# Mutating a minibinder against a Clostridiaceae Se/S carrier-like protein

The target was a putative Se/S carrier protein-like domain-containing protein from Clostridiaceae.

Target sequence: MEEKYLAVFASYTHTSMLNRKLRDMKVESEIISTPSKISVGCSRSVKFNASDYNTVIQIINQNNLSCRGIFGKVTYKGYITYVFV

Starting binder sequence: SINAFVSQIEREFERLPDEDLDYFEFLVRMQILVNRRKYRRLRRELREAEAAGDDPARARSLRRQMRQTRRAIRRLRRLLRRVRARKRRVAQ

This is the structural model for those sequences.
């Protein structure tokens, strides 16, 4: 399974904008429900491949998107949690 | 911000049941690991930016991110010590 990150924003507008820009560039992305353990930002987040991290950062900076964080999923004995990347 | 996220983790610890201490220790350790890797990457990028000398705004941003990351790591290490101390008390 390819490693995924979640980009969480202050608003759905910024979430939607990142997803659209990635899709326009043919970069794989998906809007998903923000996991409840991530208690900041919009209830929707952008899931993307970790290998595209630099591209995502570039879009965020160029468009002044209000990113609350980028998160990676970790698993511990069946528990799922998140780290701030 | 990373430091806001660390504050959230610190608050979670205050209401954490004893049965979740092993899980929580793992979470804190992984967060430290990820942030130490980030700090090393930022330091490398800063050295490259300073050598090139053509983007002072980027260099300032990298320095700010390094300070924020270093602070987060220090806070997480203090939290990890508190988690381990609590685990020892529970185990006696």
């Amino acid at each position: 399974m390819e490693e995924k990150y979640l980009a969480v924003f202050a608003s759905y507008t910024h979430t939607s904008m990142l997803n659209r820009k990635l899709r326009d560039m043919k970069v794989e992305s998906e809007i998903i429900s923000t996991p409840s353990k991530i208690s900041v930002g919009c209830s929707r987040s952008v899931k993307f491949n970790a290998s595209d991290y630099n591209t995502v950062i570039q879009i965020i900076n160029q468009n002044n998107l209000s990113c609350r964080g980028i998160f990676g999923k970790v698993t511990y004995k069946g528990y799922i949690t998140y780290v701030f990347v | 911000s990373i430091n806001a996220f660390v504050s959230q983790i610190e608050r979670e610890f205050e209401r954490l049941p004893d049965e979740d201490l092993d899980y929580f220790e793992f979470l804190v350790r992984m967060q430290i690991l990820v942030n130490r890797r980030k700090y090393r990457r930022l330091r490398r990028e800063l050295r490259e930016a300073e050598a090139a000398g053509d983007d002072p705004a980027r260099a300032r941003s990298l320095r700010r991110q390094m300070r924020q990351t270093r602070r987060a790591i220090r806070r997480l290490r203090r939290l990890l010590r508190r988690v381990r101390a609590r685990k020892r008390r529970v185990a006696q």

All structures and effects on binding were computed predictions, not measurements.

## Round 1: F5Y and F26A

Within the binder, F5Y and F26A increased predicted affinity, and both were carried forward. On helix 1, Y5 kept the phenylalanine's contacts with target F71 and F84. On helix 2, F26 had lain against target V74 and Y76, whereas A26 met Y76 and Y79.

Binder R29 gained a hydrogen bond to target Y76 but approached the positive K77, and binder Y23 exchanged its hydrogen bond to target T81 for contact with K37. Removing the ring may have let helix 2 settle differently, although neither mutation was tested alone.

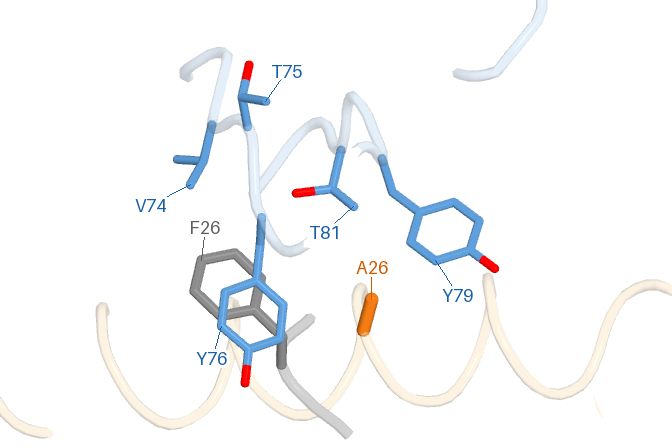
F26A beside target V74, Y76 and Y79, with the old side chain gray, the new one orange and target residues blue. The close-ups each come from a single predicted structure, whose polar contacts are dashed; the description keeps to bonds found in a majority of the models.

## Round 2: I2R and M30R

Once I2R and M30R were introduced, the design became a far weaker predicted binder and could not be placed reliably on the target. Binder I2 had rested on target F84, and binder M30 on target V74 and Y76. Charged arginines probably suited these largely hydrophobic patches poorly.

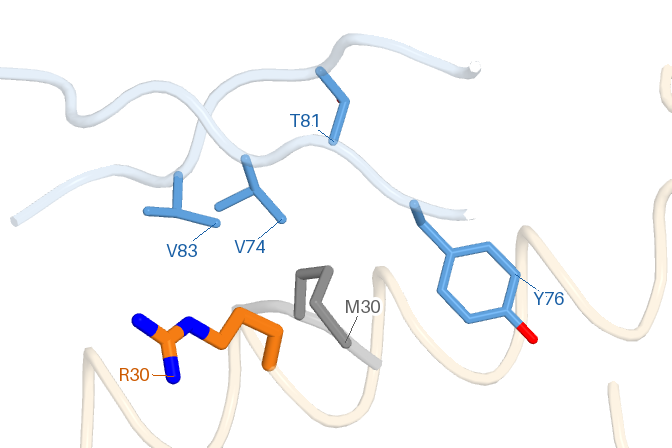
M30R near target V74, Y76, T81 and V83.

## Round 3: D22S, A26N and M30I

Introducing D22S, A26N and M30I brought a steep decline in modelled binding. The three original helix 2 residues had together covered target V74, Y76 and Y79. Polar asparagine or branched isoleucine may have fitted this surface badly, but no dependable structure emerged to show it.

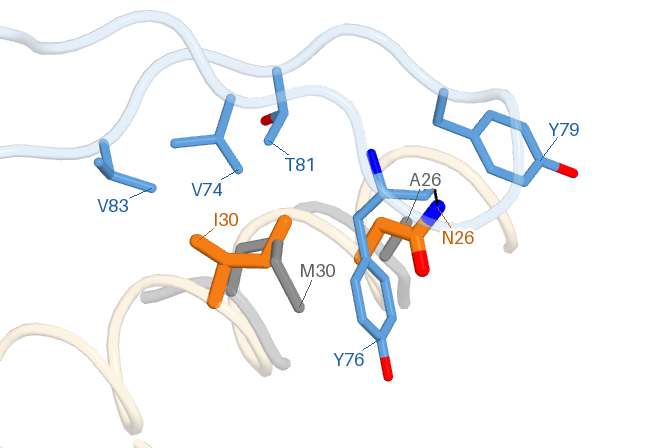
M30I and A26N beside target V74, Y76 and Y79.

## Round 4: I9L, A26F and M30F

Taken together, I9L, A26F and M30F appeared to strongly disfavor binding in the prediction. Binder position 9 made no consistent contact before or after. F26 spread across target V74, Y76, Y79 and T81, while F30 kept only target V74. Binder Y23 regained its hydrogen bond to target T81, but binder R29 lost its bond to target Y76. The two rings may have crowded helix 2 against the target's strands.

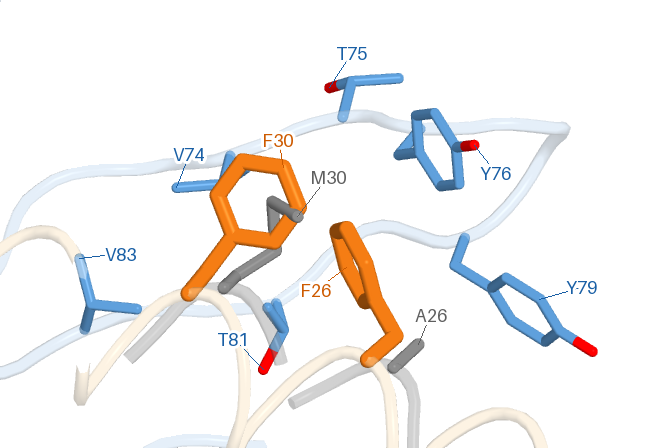
A26F and M30F among target V74, Y76, Y79 and T81.

## Round 5: A26F, L27R and M30F

Weaker binding was computed for A26F, L27R and M30F. F26 again reached widely, and the same hydrogen bonds were exchanged. R27 only grazed target T81 and Y82, where leucine had sat against T81. This time F30 preserved methionine's contacts with both target V74 and Y76, which might explain a milder loss than in round 4.

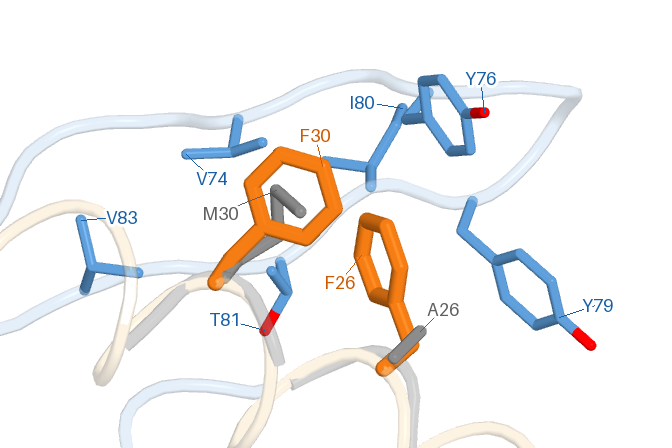
A26F and M30F with target V74, Y76, Y79 and V83.

## Round 6: E12K, Y23H and R29V

With E12K, Y23H and R29V, predicted binding was essentially untouched, and the best design so far stood. H23 kept tyrosine's contacts with target K37 and Y79, lost T81 and hydrogen-bonded to the I80 backbone, perhaps in compensation. V29 still met target Y76, shedding both the hydrogen bond and the like charge near target K77. Binder position 12 shifted its faint contact from target S39 to K37.

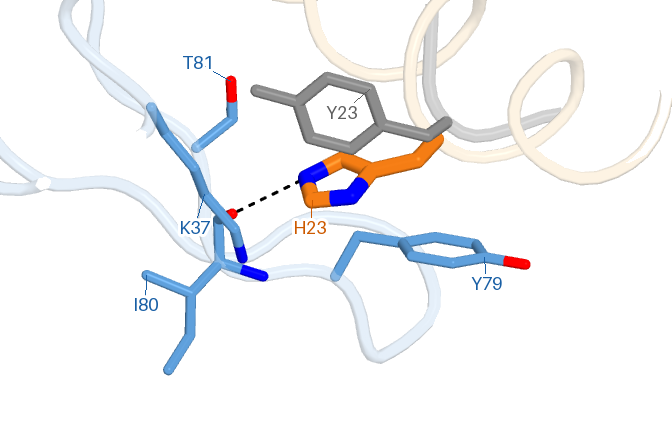
Y23H beside target K37, Y79, I80 and T81.

## Round 7: Y5F, Y23Q and K38E

The binder mutations Y5F, Y23Q and K38E sharply decreased predicted affinity and left no trustworthy complex. They removed the hydroxyl at position 5, took away the ring that had lain on target K37, Y79 and T81, and reversed a charge that had only brushed target V85. Their separate costs could not be resolved.

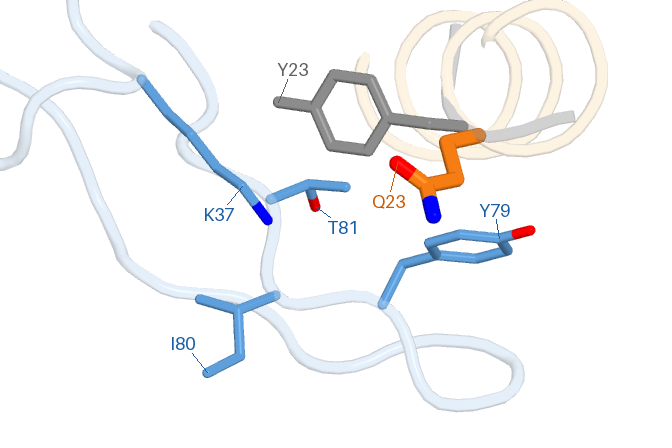
Y23Q overlaid on the earlier design's pose, with target K37, Y79 and T81.

## Round 8: Y5M and R29Y

Once Y5M and R29Y were in place, the binder was predicted to be neither tighter nor weaker, and neither mutation was kept. M5 held the contacts with target F71 and F84, and binder I9 joined in on F84, suggesting that a flexible hydrophobic chain could replace the ring. Y29 lay on target Y76 without arginine's hydrogen bond or charge, while binder A26 lost touch with Y76.

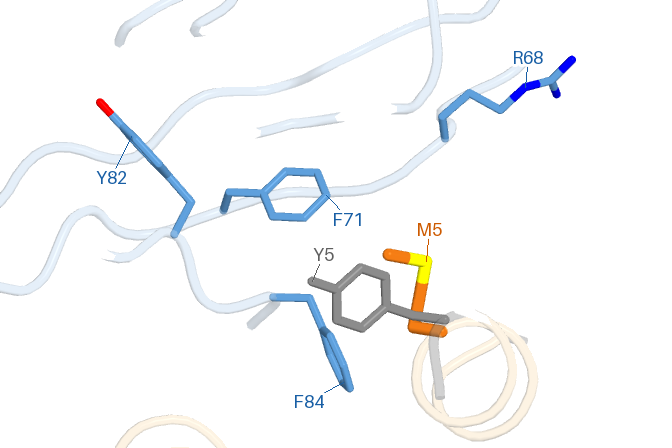
Y5M near target F71, Y82 and F84.

## Round 9: Y5S, Y23F and V34Y

Introducing Y5S, Y23F and V34Y gave a large decline in predicted binding, with the binder's placement uncertain. Serine was probably too short to cover target F71 and F84, and tyrosine may have been too large where valine had met target V83. The hydroxyl lost at binder position 23 could also have mattered.

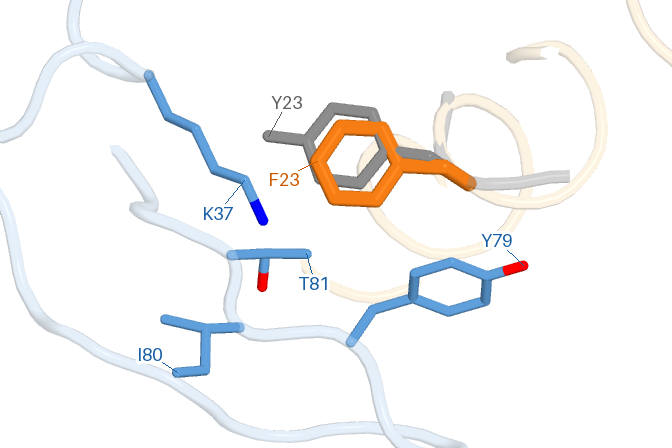
Y23F overlaid on the earlier design's pose, with target K37, Y79 and T81.

## Round 10: R29E and Q31K

As a pair, R29E and Q31K appeared to heavily disfavor modelled binding, and no reliable arrangement was found. Binder Q31 had nestled against target V83 and F84 and hydrogen-bonded to the F84 backbone, a role lysine might fill poorly without an amide. R29E also removed the arginine that had bonded to target Y76, so either mutation could have contributed.

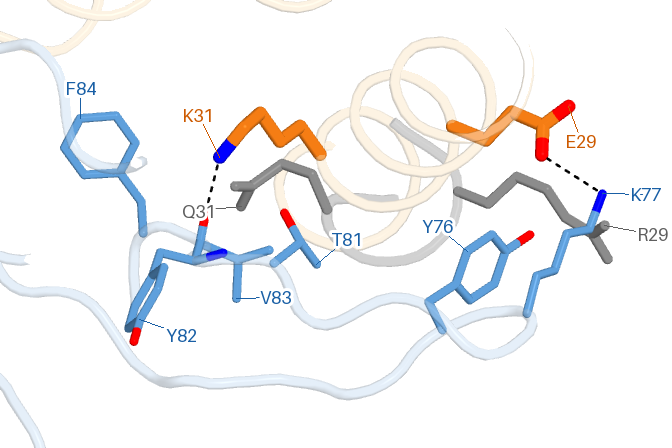
Q31K and R29E with target Y76, K77, V83 and F84.

## Round 11: I2M, A26Y and L27V

Much weaker binding was computed for I2M, A26Y and L27V. M2 still met target F84, and V27 target T81. Y26 lay on target V74 and Y76, as the starting phenylalanine had, and gave up Y79. Binder R29 lost its hydrogen bond, and binder Y23 traded target K37 for Y76. Bulk at position 26 again seemed costly, despite new contacts from binder V34 to target V85 and binder R41 to target Y53.

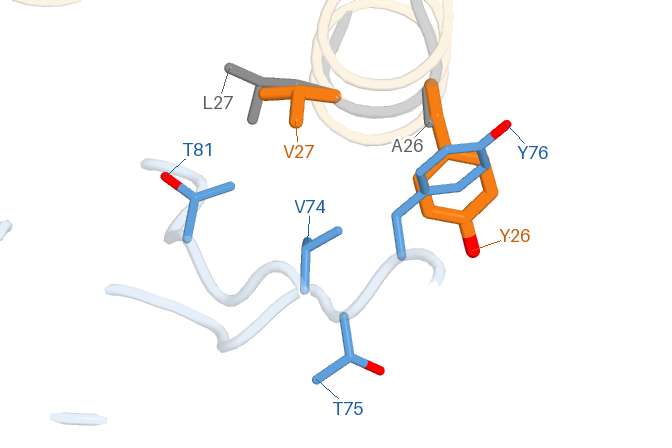
A26Y and L27V near target V74, Y76 and T81, with the old binder overlaid on the new pose.

## Round 12: R29G, M30A and V34I

With R29G, M30A and V34I, binding was predicted to improve, and this became the best design so far. G29 only skimmed target Y76, giving up a hydrogen bond but also removing the positive charge near target K77. A30 kept target Y76 and released V74, while I34 stayed on target V83.

Binder L33 now reached target Y76, and binder Y23 recovered its hydrogen bond to target T81. Binder A26 and L27 loosened from target Y76 and T81, respectively. A flatter helix face may have accommodated the target's Y76 ring better, though the gain belonged to all three mutations together.

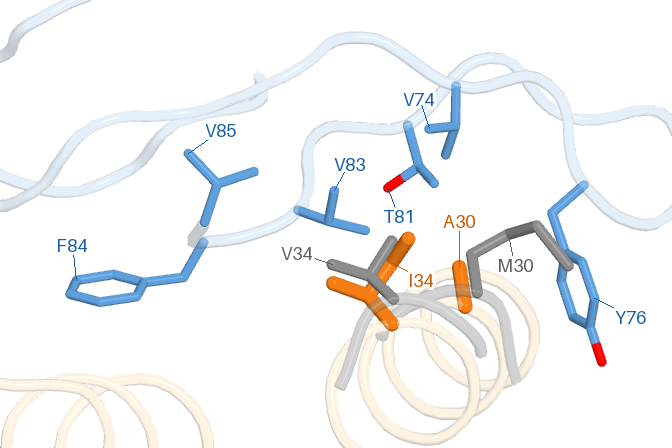
M30A and V34I beside target V74, Y76 and V83.

## Round 13: I2L and N35S

Within the binder, I2L and N35S did not appreciably alter predicted affinity and were not retained. Leucine replaced isoleucine on target F84, preserving the hydrophobic contact. Neither asparagine nor serine at binder position 35 engaged the target consistently.

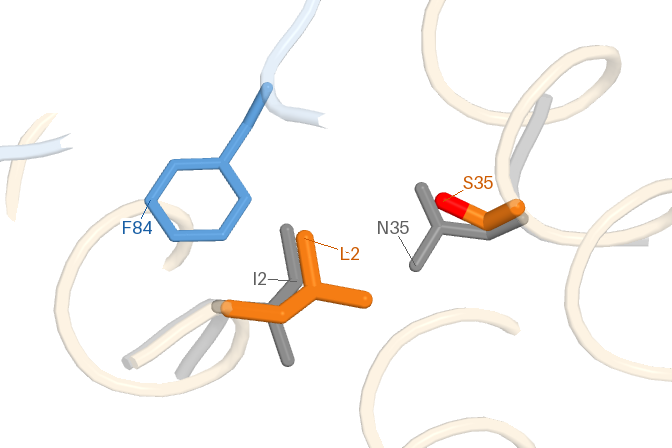
I2L and N35S, shown with target F84.

## Round 14: A26F and G29R

Once A26F and G29R were introduced, the design became a much weaker predicted binder. Alanine had touched only target Y79, and phenylalanine added V74, Y76 and T81. However, binder A30 and L33 both lost target Y76, and the restored arginine found no stable partner. The ring seemed to gain its contacts at its neighbors' expense.

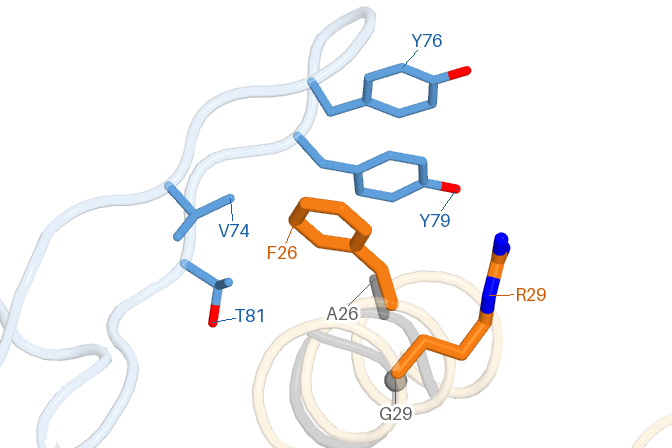
A26F and G29R with target V74, Y76, Y79 and T81.

## Round 15: E10R, D22Q and Y23E

Introducing E10R, D22Q and Y23E produced no real shift in computed binding, so none was kept. Binder position 10 remained without a steady partner, and Q22 met target Y79 as aspartate had. E23 also kept target Y79 and formed a salt bridge with K37, which may have offset losing tyrosine's packing and hydrogen bond at target T81.

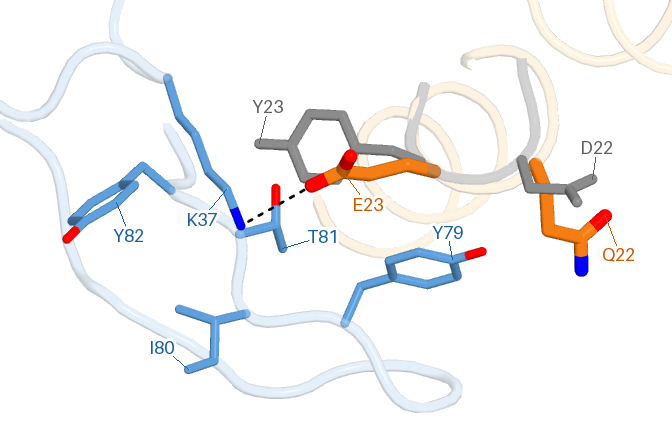
Y23E and D22Q beside target K37, Y79 and T81.

## Round 16: L27V and A30G

Taken together, L27V and A30G appeared to disfavor predicted binding. V27 sat more firmly on target T81 than leucine had, but binder Y23 lost its hydrogen bond there. G30 merely brushed target Y76 and V83, where alanine had rested on Y76. Glycine may have removed a useful methyl group and, next to binder G29, made the helix less stable.

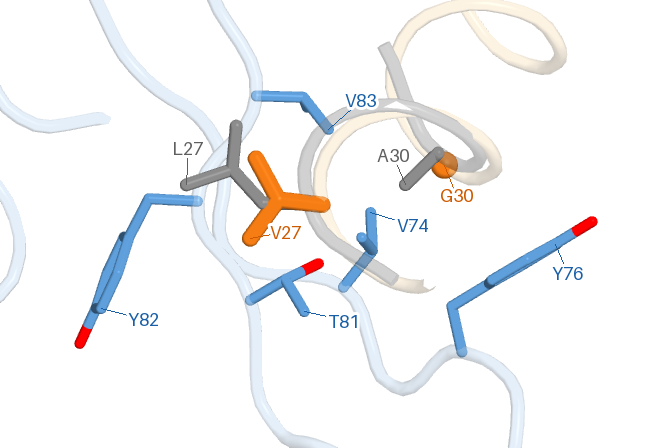
A30G and L27V near target Y76, T81 and V83.

## Round 17: I2L, Y5W and Y23L

Weaker binding was computed for I2L, Y5W and Y23L. L2 stayed on target F84 and had been tolerated in round 13, which pointed toward the other two mutations. W5 added target I38 to F71 and F84. L23 kept only target Y79, losing K37 and T81. Leucine's inability to form a side-chain hydrogen bond or salt bridge may have hurt, as may tryptophan's size.

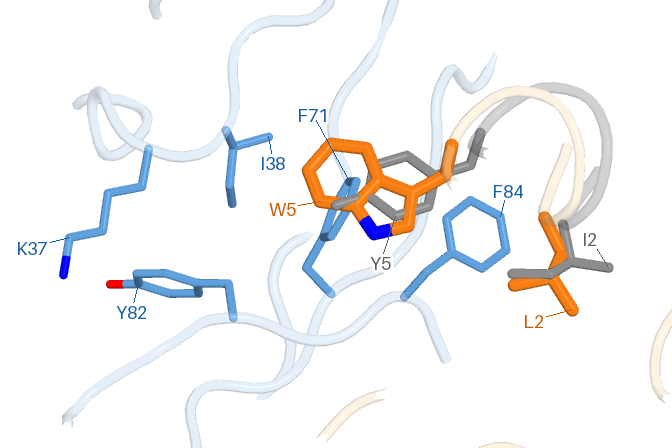
Y5W and I2L with target I38, F71 and F84.

## Round 18: Y5F, A30M and D54G

With Y5F, A30M and D54G, binding was expected to be severely compromised. F5 retained target F71 and F84, M30 added target V74 and V83 to Y76, and binder loop position 54 had no lasting contact either way. The contacts did not explain the loss, although two of the mutations undid parts of earlier improvements.

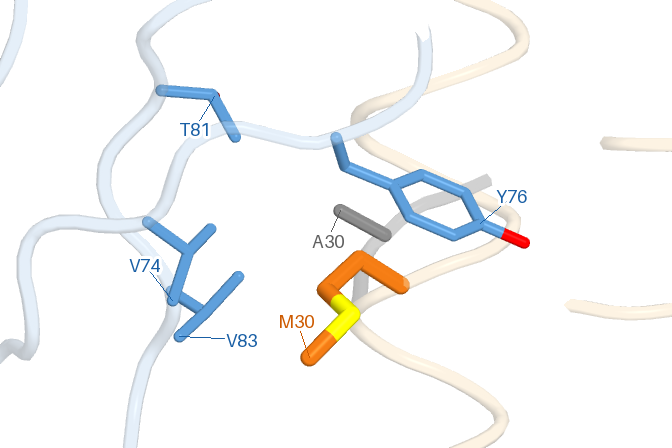
A30M beside target V74, Y76, T81 and V83.

## The final design

The best design overall came from round 12 and carried F5Y, F26A, R29G, M30A and V34I. It was predicted to bind far better than the starting design, with a confidently modelled interface.

Final binder sequence: SINAYVSQIEREFERLPDEDLDYFEALVGAQILINRRKYRRLRRELREAEAAGDDPARARSLRRQMRQTRRAIRRLRRLLRRVRARKRRVAQ

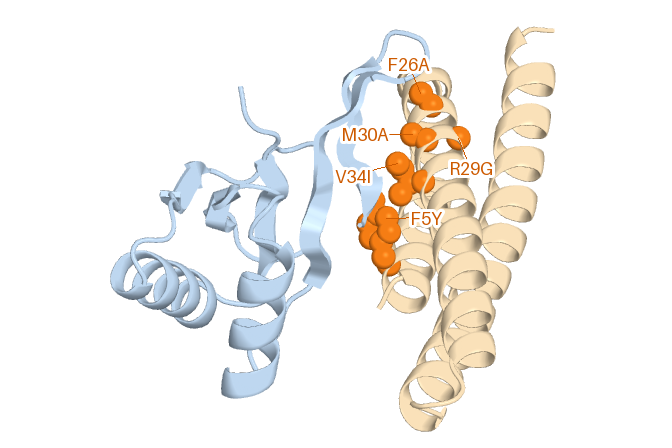
The final complex, with the target pale blue, the binder pale orange and side chains that differ from the start as orange spheres.

## What this target wants from a binder

Because mutations always came in groups, the preferences at single positions were inferred. On binder helix 1, the predictions favored hydrophobic cover for target F71 and F84: isoleucine or leucine at position 2 and tyrosine at 5, where methionine was also tolerated. In the final design, binder Q8 also met target V40, and binder E12 hydrogen-bonded to target S39.

On helix 2, they favored a residue at 23 that could both touch target Y79 and make a polar bond nearby, as tyrosine, histidine and glutamate did. Polarity alone was no guarantee, since the glutamine variant fared badly. They also favored alanine at 26 and 30, facing target Y79 and Y76, supported by binder D22 and L33. Binder Q31 supplied a hydrogen bond to the target F84 backbone, and binder I34 covered target V83. Position 29 did not need a side chain.

The predictions argued most consistently against an aromatic ring at binder position 26, even when it touched more of the target. They also disfavored combinations that put a bulky residue or glycine at 30, a positive charge at 2, 30 or 31, serine, phenylalanine or tryptophan at 5, or tyrosine at 34.